The target was a putative two-component response regulator receiver, a CheY-like protein from Bradyrhizobium.

Target sequence: MAGPMRANDRARILIVEDDPLIGFDLAVELEHAGFAVVGVAPSVAKALTLFEQHGCDLAILDVNLGRETSAPIASMLAAAHVPFIGVTGYLVDQCPPEFSAVPLLSKPFQTTRLVAELRRQLSTQS

Starting minibinder: RELTEKERDRIVEIAYERQKRRYEKQGEKNAEELAKGFAERVRFILETNKKWREAIIEEVYDKLQ

Backbone model:
């Protein structure tokens, strides 16, 4: 059955993380927790491509992607009305303003905390 | 294609060293232990998960050449 009666469909998650090994490790854990991972993007460019090709219900954005931030993806998701969660590997003193209104998780984070936050965000969408 | 044991060990070593350095920059007191755990999970993915094994090969191993 297709259409708006998709309450049992697994939420589709885009992961943006510059270290692909970290991203794939998380993707496996999220799939075990009942999500569908549409892709793991190590850069802004790849994230834009994956979003254009597949879309997503929610994204997880590492704030820093090495020599760039994920702020451009955050801006695009906000404009598309797609919720996202930020994660950061350092102290969260100054994040780009694109993350000021979203949940931020410090790395390393427990997957159970991330899953709880994903479910919370998805439930407030409806 | 299948990875040799040496190729898998290489990817696992990369996972360990990168993650250990990252934990150390974050000030983690248990950086070595945490990095070992991460590397073990990467090895498990390479051994058991065809979908993500292929993605790791493309994004990590092939780009090291």
């Amino acid at each position: 059955m297709a259409g708006p009666m998709r309450a049992n469909d697994r939420a589709r998650i885009l992961i943006v993380e510059d270290d692909p090994l970290i991203g794939f490790d998380l993707a496996v854990e999220l799939e075990h927790a009942g999500f569908a991972v549409v892709g793991v993007a190590p850069s802004v460019a790849k994230a834009l491509t994956l979003f254009e090709q597949h879309g997503c219900d929610l994204a997880i954005l590492d704030v820093n992607l090495g020599r760039e931030t994920s702020a451009p993806i955050a801006s695009m998701l906000a404009a598309a009305h797609v919720p996202f969660i930020g994660v950061t590997g350092y102290l969260v003193d100054q994040c780009p303003p694109e993350f000021s209104a979203v949940p931020l998780l410090s790395k390393p984070f427990q997957t159970t905390r991330l899953v709880a936050e994903l479910r919370r965000q998805l439930s407030t969408q409806s | 294609r299948e990875l040799t044991e040496k190729e898998r060990d290489r990817i696992v070593e990369i996972a360990y060293e990168r993650q250990k350095r990252r934990y150390e920059k974050q000030g983690e007191k248990n950086a070595e232990e945490l990095a070992k755990g991460f590397a073990e999970r990467v090895r498990f993915i390479l051994e058991t998960n065809k979908k993500w094994r292929e993605a790791i090969i493309e994004e990590v191993y092939d780009k090291l050449q």

Every structure and outcome described here is a computed prediction about the interface, and none was measured at the bench.

The first design made the edit Q19L in helix 1 and was predicted to bind more weakly than the starting binder, which remained the reference, the design to beat. Q19 had rested against the target's I22. Leucine would seem a natural partner for isoleucine, but this variant could not be placed reliably on the target, so there were no new contacts to explain the loss.

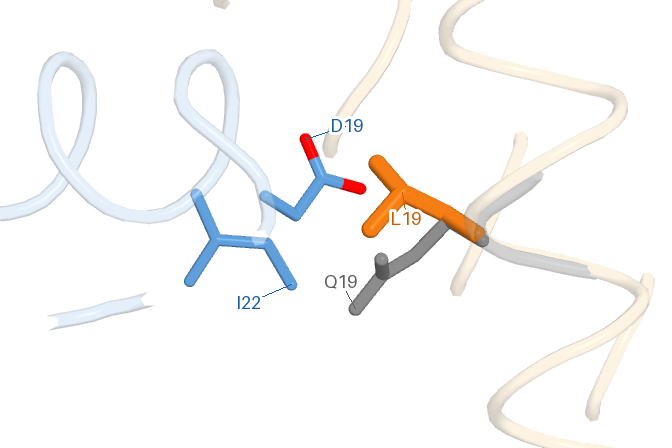
Q19L, overlaid on the reference pose near target D19 and I22, with the old side chain in gray, the new one in orange and target residues in blue. Each close-up shows one of several predicted models, with close polar atoms joined by dashes; a bond that most other predictions lack is treated as absent in the text.

W52Y, in helix 3, was predicted to bind more tightly. The tryptophan had spread across target F24, A27, V28, E31, V37 and V40, with a hydrogen bond to E31. Tyrosine no longer reached V37 or V40 but kept the rest, including the hydrogen bond. Those outer contacts were apparently dispensable, and the smaller ring may have sat more comfortably against the target helix. This design became the reference.

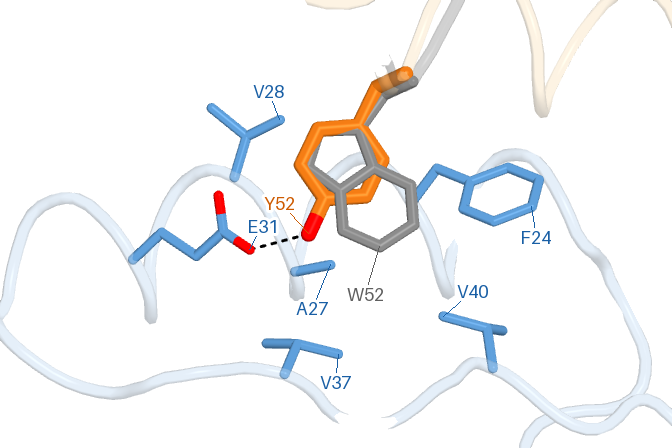
W52Y among target F24, A27, V28, E31, V37 and V40.

With V60I, farther along helix 3, predicted binding was weaker. Isoleucine met target P20 and L21 just as valine had, but the binder's K51 lost its salt bridge to target E31, and the binder's E59 came away from target F24. The extra methyl group may have nudged the whole helix out of position. V60 stayed.

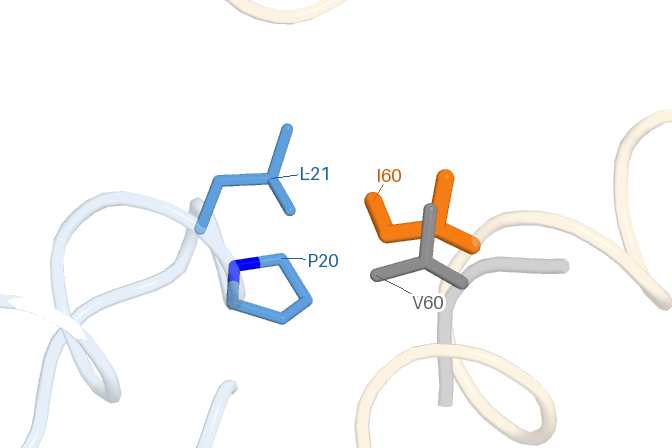
V60I beside target P20 and L21.

A design combining K25R, E28F, F44H and Y52W was also predicted to bind more weakly. Binder positions 25 and 44 made no lasting contact before or after, and F28 lost the faint touch that E28 had on target P108. The restored tryptophan kept the hydrogen bond to target E31 and reached V37, G39 and V40, but left V28. The binder's K51 gained a hydrogen bond to the backbone of target V37, and its E59 gained contact with target P42 and a salt bridge to target K46. These additions did not carry the design, which was dropped. That fitted the earlier preference for tyrosine, though the other edits may have contributed.

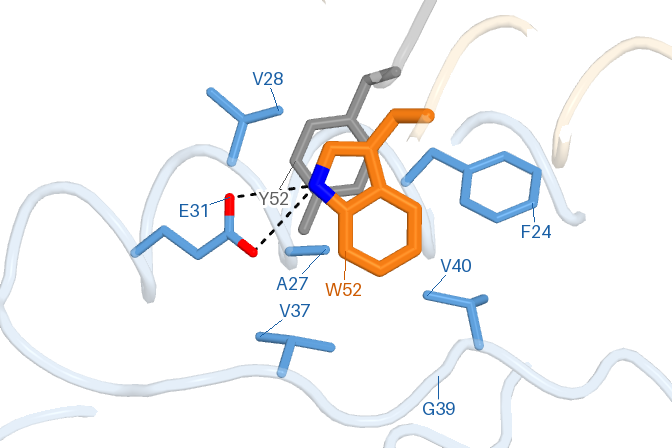
Y52W with target F24, A27, V28, E31, V37, G39 and V40.

I11W, R22H, Y52E and A55F together gave far weaker predicted binding. In the reference, I11 grazed target L21, R22 paired with target D19 and leaned on I22, and both Y52 and A55 lay against target F24. The variant had no dependable placement and was set aside. Putting a glutamate where the tyrosine had been, beside the target's acidic E31, was a plausible cause, but its effect could not be separated from the others.

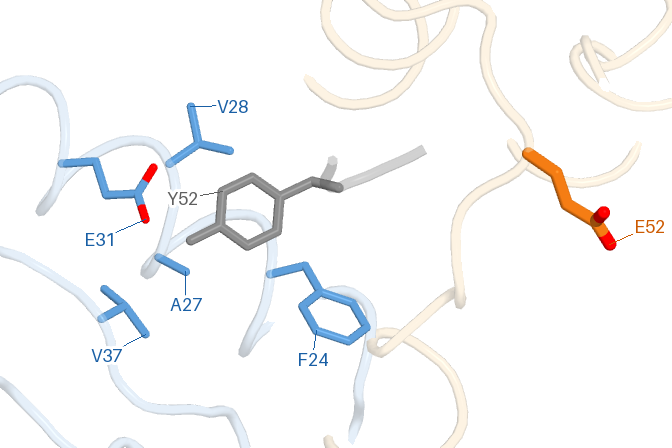
Y52E, overlaid on the reference pose, with target F24, A27, V28, E31 and V37.

The design carrying Q26R, in helix 1, was predicted to bind more tightly. Glutamine had only brushed the target loop at K107 and P108, whereas arginine lay against K107. This brought like charges together, so the gain was hard to explain by electrostatics. Perhaps contact between the long aliphatic stems outweighed the repulsion. R26 joined Y52 in the reference.

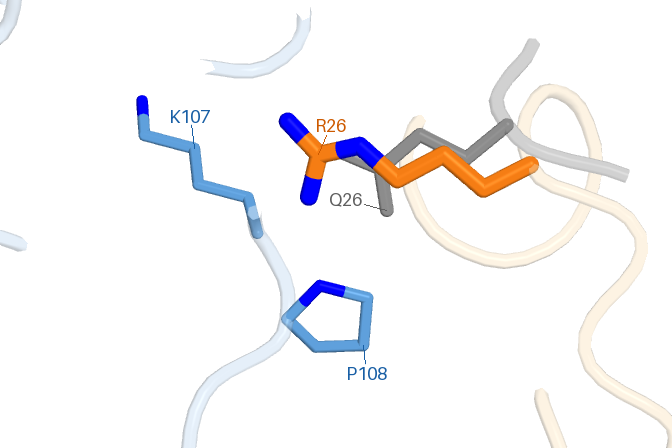
Q26R near target K107 and P108.

E28I, in the binder loop after helix 1, tightened predicted binding again. In the reference, E28 was by now resting on target P108, and isoleucine took over that contact. A branched hydrocarbon probably suited the nonpolar proline ring better than a carboxylate, which is costly to shield from water. The binder's R22 lost its contact with target I22, but the edit was carried forward.

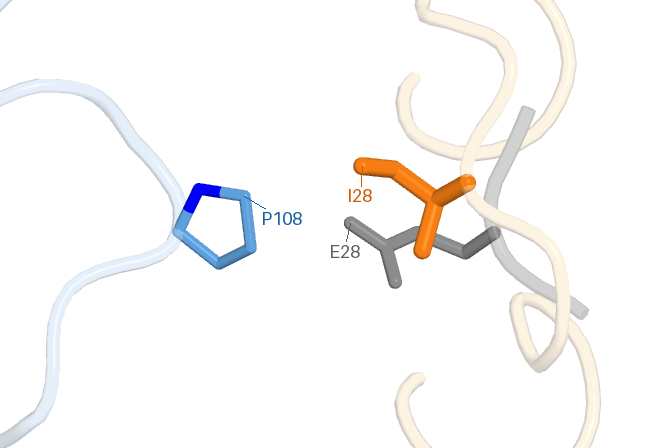
E28I next to target P108.

Q19L was tried again on this updated reference, and the design was predicted to bind more weakly. This time the contacts could be read: leucine sat on target I22, as glutamine had. Around it, the binder's R18 reached target L21, while its R22 formed a salt bridge with target D18, regained I22 and stopped lying against D19. In helix 3, E59 lost target F24 and V60 lost target P20. Leucine had now fared worse in two backgrounds, suggesting that glutamine helped to seat the binder, and Q19 was kept.

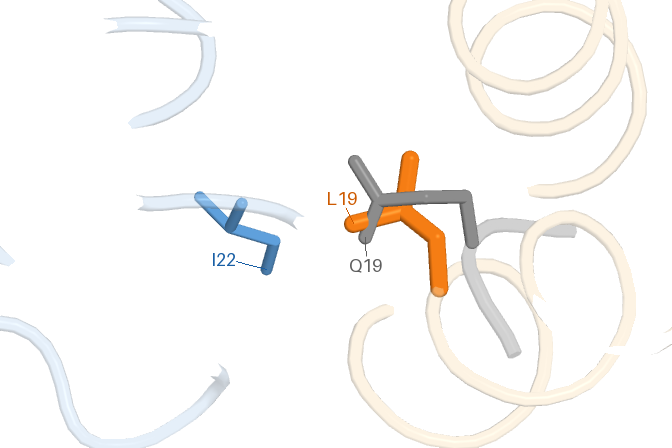
Q19L beside target I22.

N30E left predicted binding essentially unchanged. Neither asparagine nor glutamate at this binder loop position made a persistent contact with the target, which probably explained why the added charge mattered so little. The reference stayed as it was.

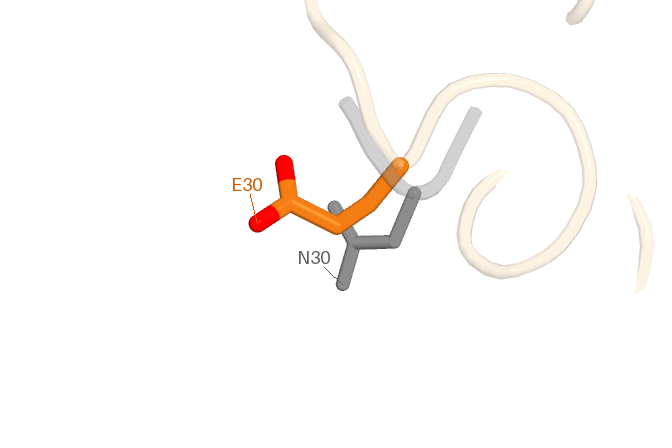
N30E, with no target residue near enough to be drawn.

The next design made F38Y, R41G, N49D and I56M, and was predicted to bind much more weakly. In helix 2, F38 had covered target L21, I22 and D25, and R41 had formed a salt bridge with D25. The binder's N49 had skimmed target V28, and its I56 had nestled against target L21 and F24. No convincing complex emerged after the edits, and none was kept. Glycine cannot make that salt bridge and tends to destabilize helices, but the added hydroxyl, the extra negative charge or the more flexible methionine could also have done harm.

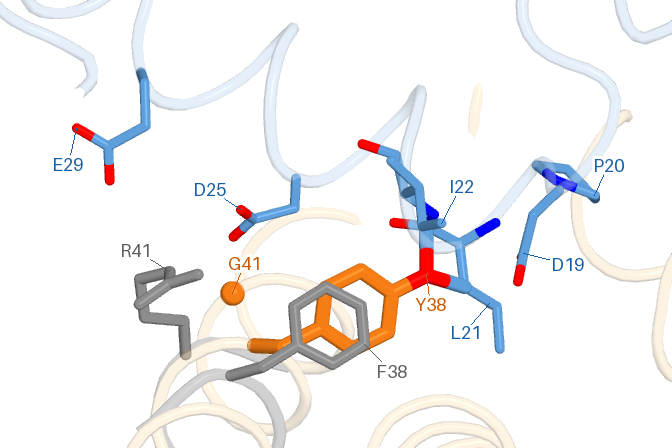
F38Y and R41G with target D19, P20, L21, I22, D25 and E29.

Predicted binding was also far weaker for F38M, K51M, Y52W and A55T. These edits removed the ring over target L21 and I22, took away the charge that paired with target E31, brought back the tryptophan and put a polar, branched residue against target F24. Each was a possible liability, but the binder found no reliable position and the blame could not be divided. The design was discarded.

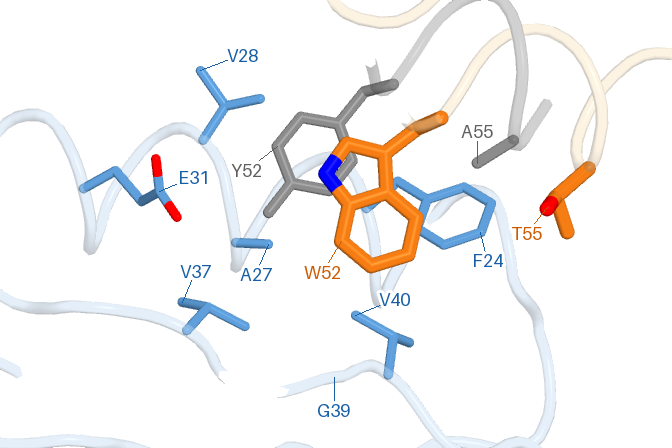
Y52W and A55T with target F24, A27, V28, E31, V37, G39 and V40.

N49L, alone in the loop between helices 2 and 3, was predicted to bind far more weakly. Leucine made fuller contact with target V28 than asparagine had, while the binder's I45 slipped off target D25 and its E59 off target F24. These changes hardly accounted for so large a loss. Asparagine can adopt turn conformations that leucine disfavors, so N49 may have helped set the angle between the helices. It was retained.

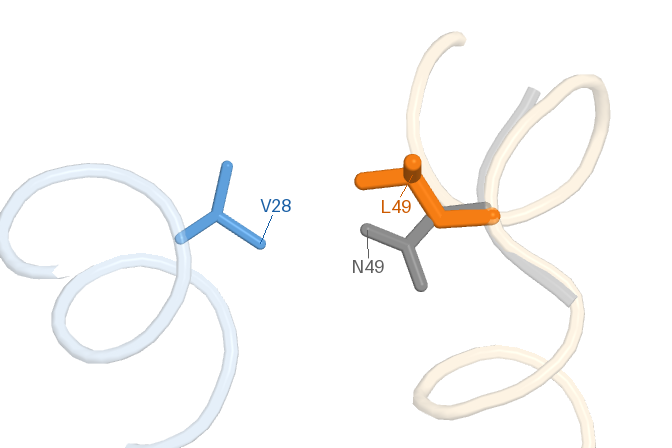
N49L next to target V28.

F38N weakened predicted binding sharply. The phenylalanine had lain across target L21, I22 and D25, and with asparagine there the binder could not be docked with any certainty. A small polar amide presumably could not cover those hydrophobic side chains. As a single edit, this tied the loss to position 38, which the earlier combinations containing F38Y and F38M could not do. F38 remained.

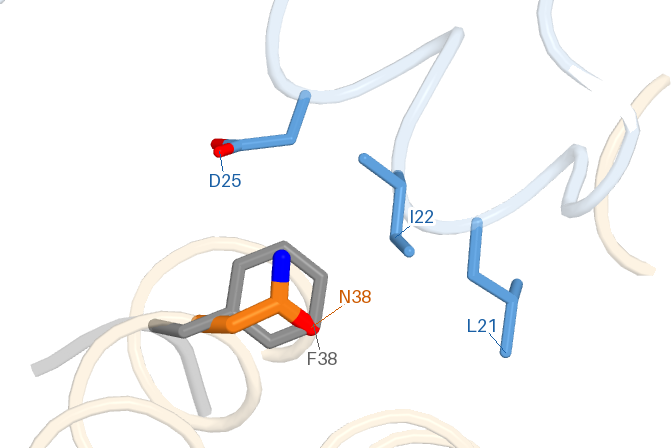
F38N with target L21, I22 and D25.

The Y52D design was likewise predicted to bind much more weakly. Tyrosine had spanned target F24, A27, V28 and E31 and hydrogen bonded to E31, whereas the aspartate variant had no trustworthy bound arrangement. It probably suffered both from losing the ring and from bringing a negative charge near that glutamate. This strengthened the suspicion about Y52E, and the reference kept Y52.

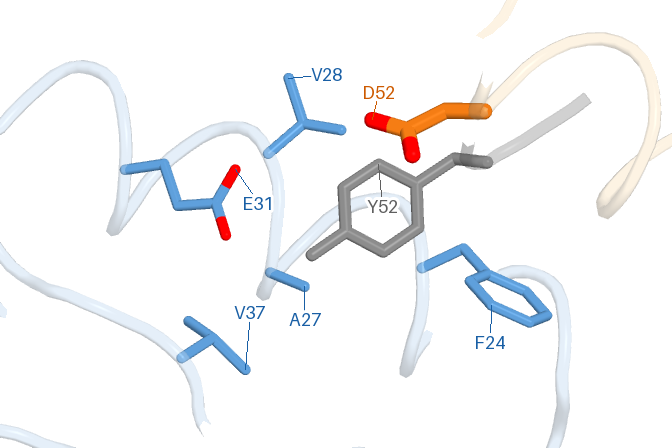
Y52D among target F24, A27, V28, E31 and V37.

With Q19N, R22L, A55L and E59D, the design was predicted to bind more weakly. The shorter N19 scarcely reached target I22, and L22 gave up the salt bridge to target D19 for only a glancing contact with I22. The binder's D59 still met target F24 but fell short of P20, while L55 kept alanine's contact with F24. Lost reach and a lost charge pair were the likeliest causes, though no edit was isolated. The reference was unchanged.

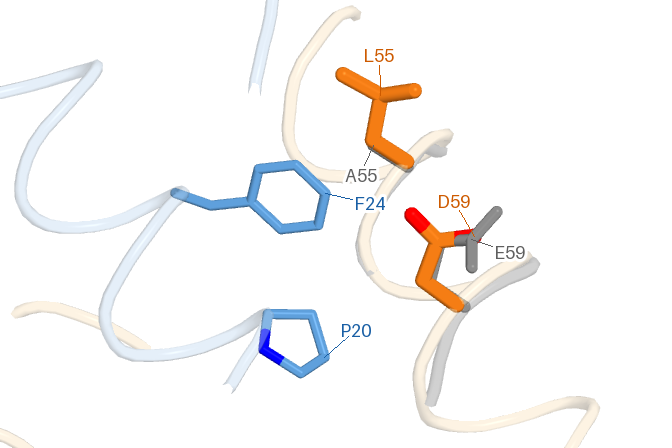
E59D and A55L beside target P20 and F24.

R22H on its own gave weaker predicted binding. Histidine made a hydrogen bond to target D19, where arginine had both lain against it and formed a salt bridge. The binder's R26 was also no longer close to the like charge of target K107, but any relief was not enough. The aspartate seemed to prefer a long, fully charged partner to a shorter, mostly neutral one, and R22 stayed.

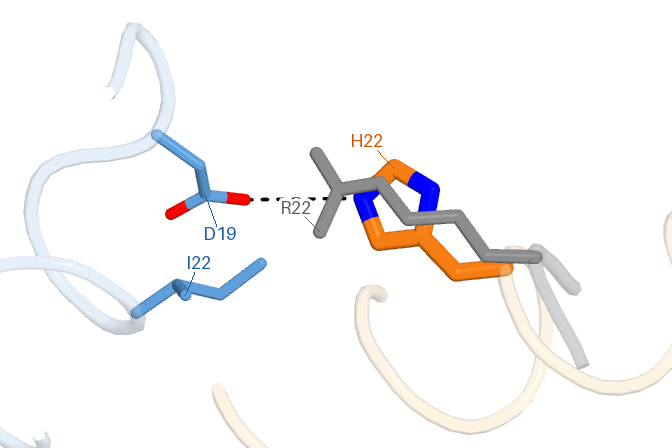
R22H near target D19 and I22.

A design with R8I, N30E, G37E and A55L was predicted to bind more tightly and became the reference. Binder positions 8, 30 and 37 had no sustained contact with the target before or after, and N30E alone had been neutral. Only L55 touched the target, at F24, where it could offer more hydrophobic surface than alanine. Replacing G37 may also have steadied helix 2. No single edit could take the credit, since A55L had never been tried alone and had also appeared in a losing combination.

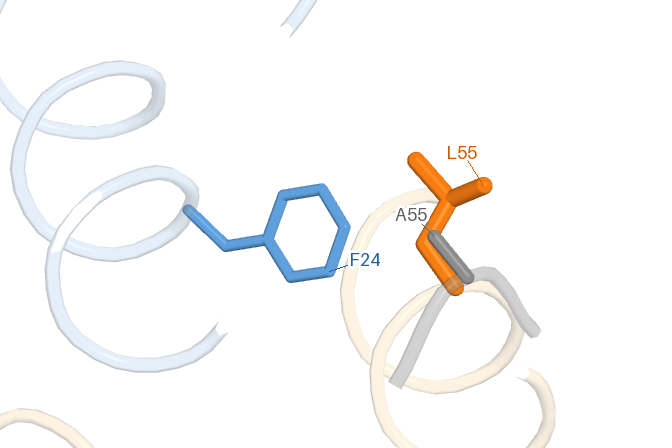
A55L against target F24.

That design was the best of the run. It carried R8I, Q26R, E28I, N30E, G37E, W52Y and A55L, had a confidently modelled interface, and was predicted to bind far more tightly than the starting binder.

Final minibinder: RELTEKEIDRIVEIAYERQKRRYEKRGIKEAEELAKEFAERVRFILETNKKYRELIIEEVYDKLQ

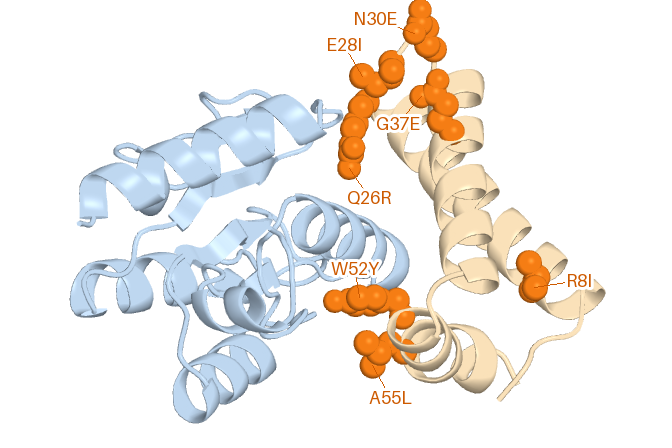
The final complex, with the target in pale blue, the binder in pale orange and the side chains that differ from the start as orange spheres.

Taken together, the predictions favored a binder that covered the hydrophobic face of the target helix from P20 to V28. The clearest requirements were aromatic: F38 over target L21 and I22, and Y52 over target F24, A27 and V28, with its hydrogen bond to E31. Tyrosine did better there than the larger tryptophan. The binder's I45, L55, I56 and V60 completed the nonpolar surface, and its long E59 reached target P20 and F24, although most of these were not tested singly.

Around that core, the favored design met the target's acids with long basic side chains: R22 with target D19, R41 with target D25 and E29, and K51 with target E31. Of these, only R22 was probed by a single edit. At the target's loops, the predictions preferred a long arginine at binder position 26, which ended up against target G89 and near K107, and a hydrophobic I28, which shared target P108 with the binder's Y23.

The changes to avoid, by these predictions, were a small polar residue at binder position 38, an acid at 52 and the loss of arginine at 22. Added hydrophobicity was not favored everywhere either: Q19L, N49L and V60I each kept or improved a local contact, yet weakened predicted binding as contacts elsewhere slipped. Those positions did better as glutamine, asparagine and valine.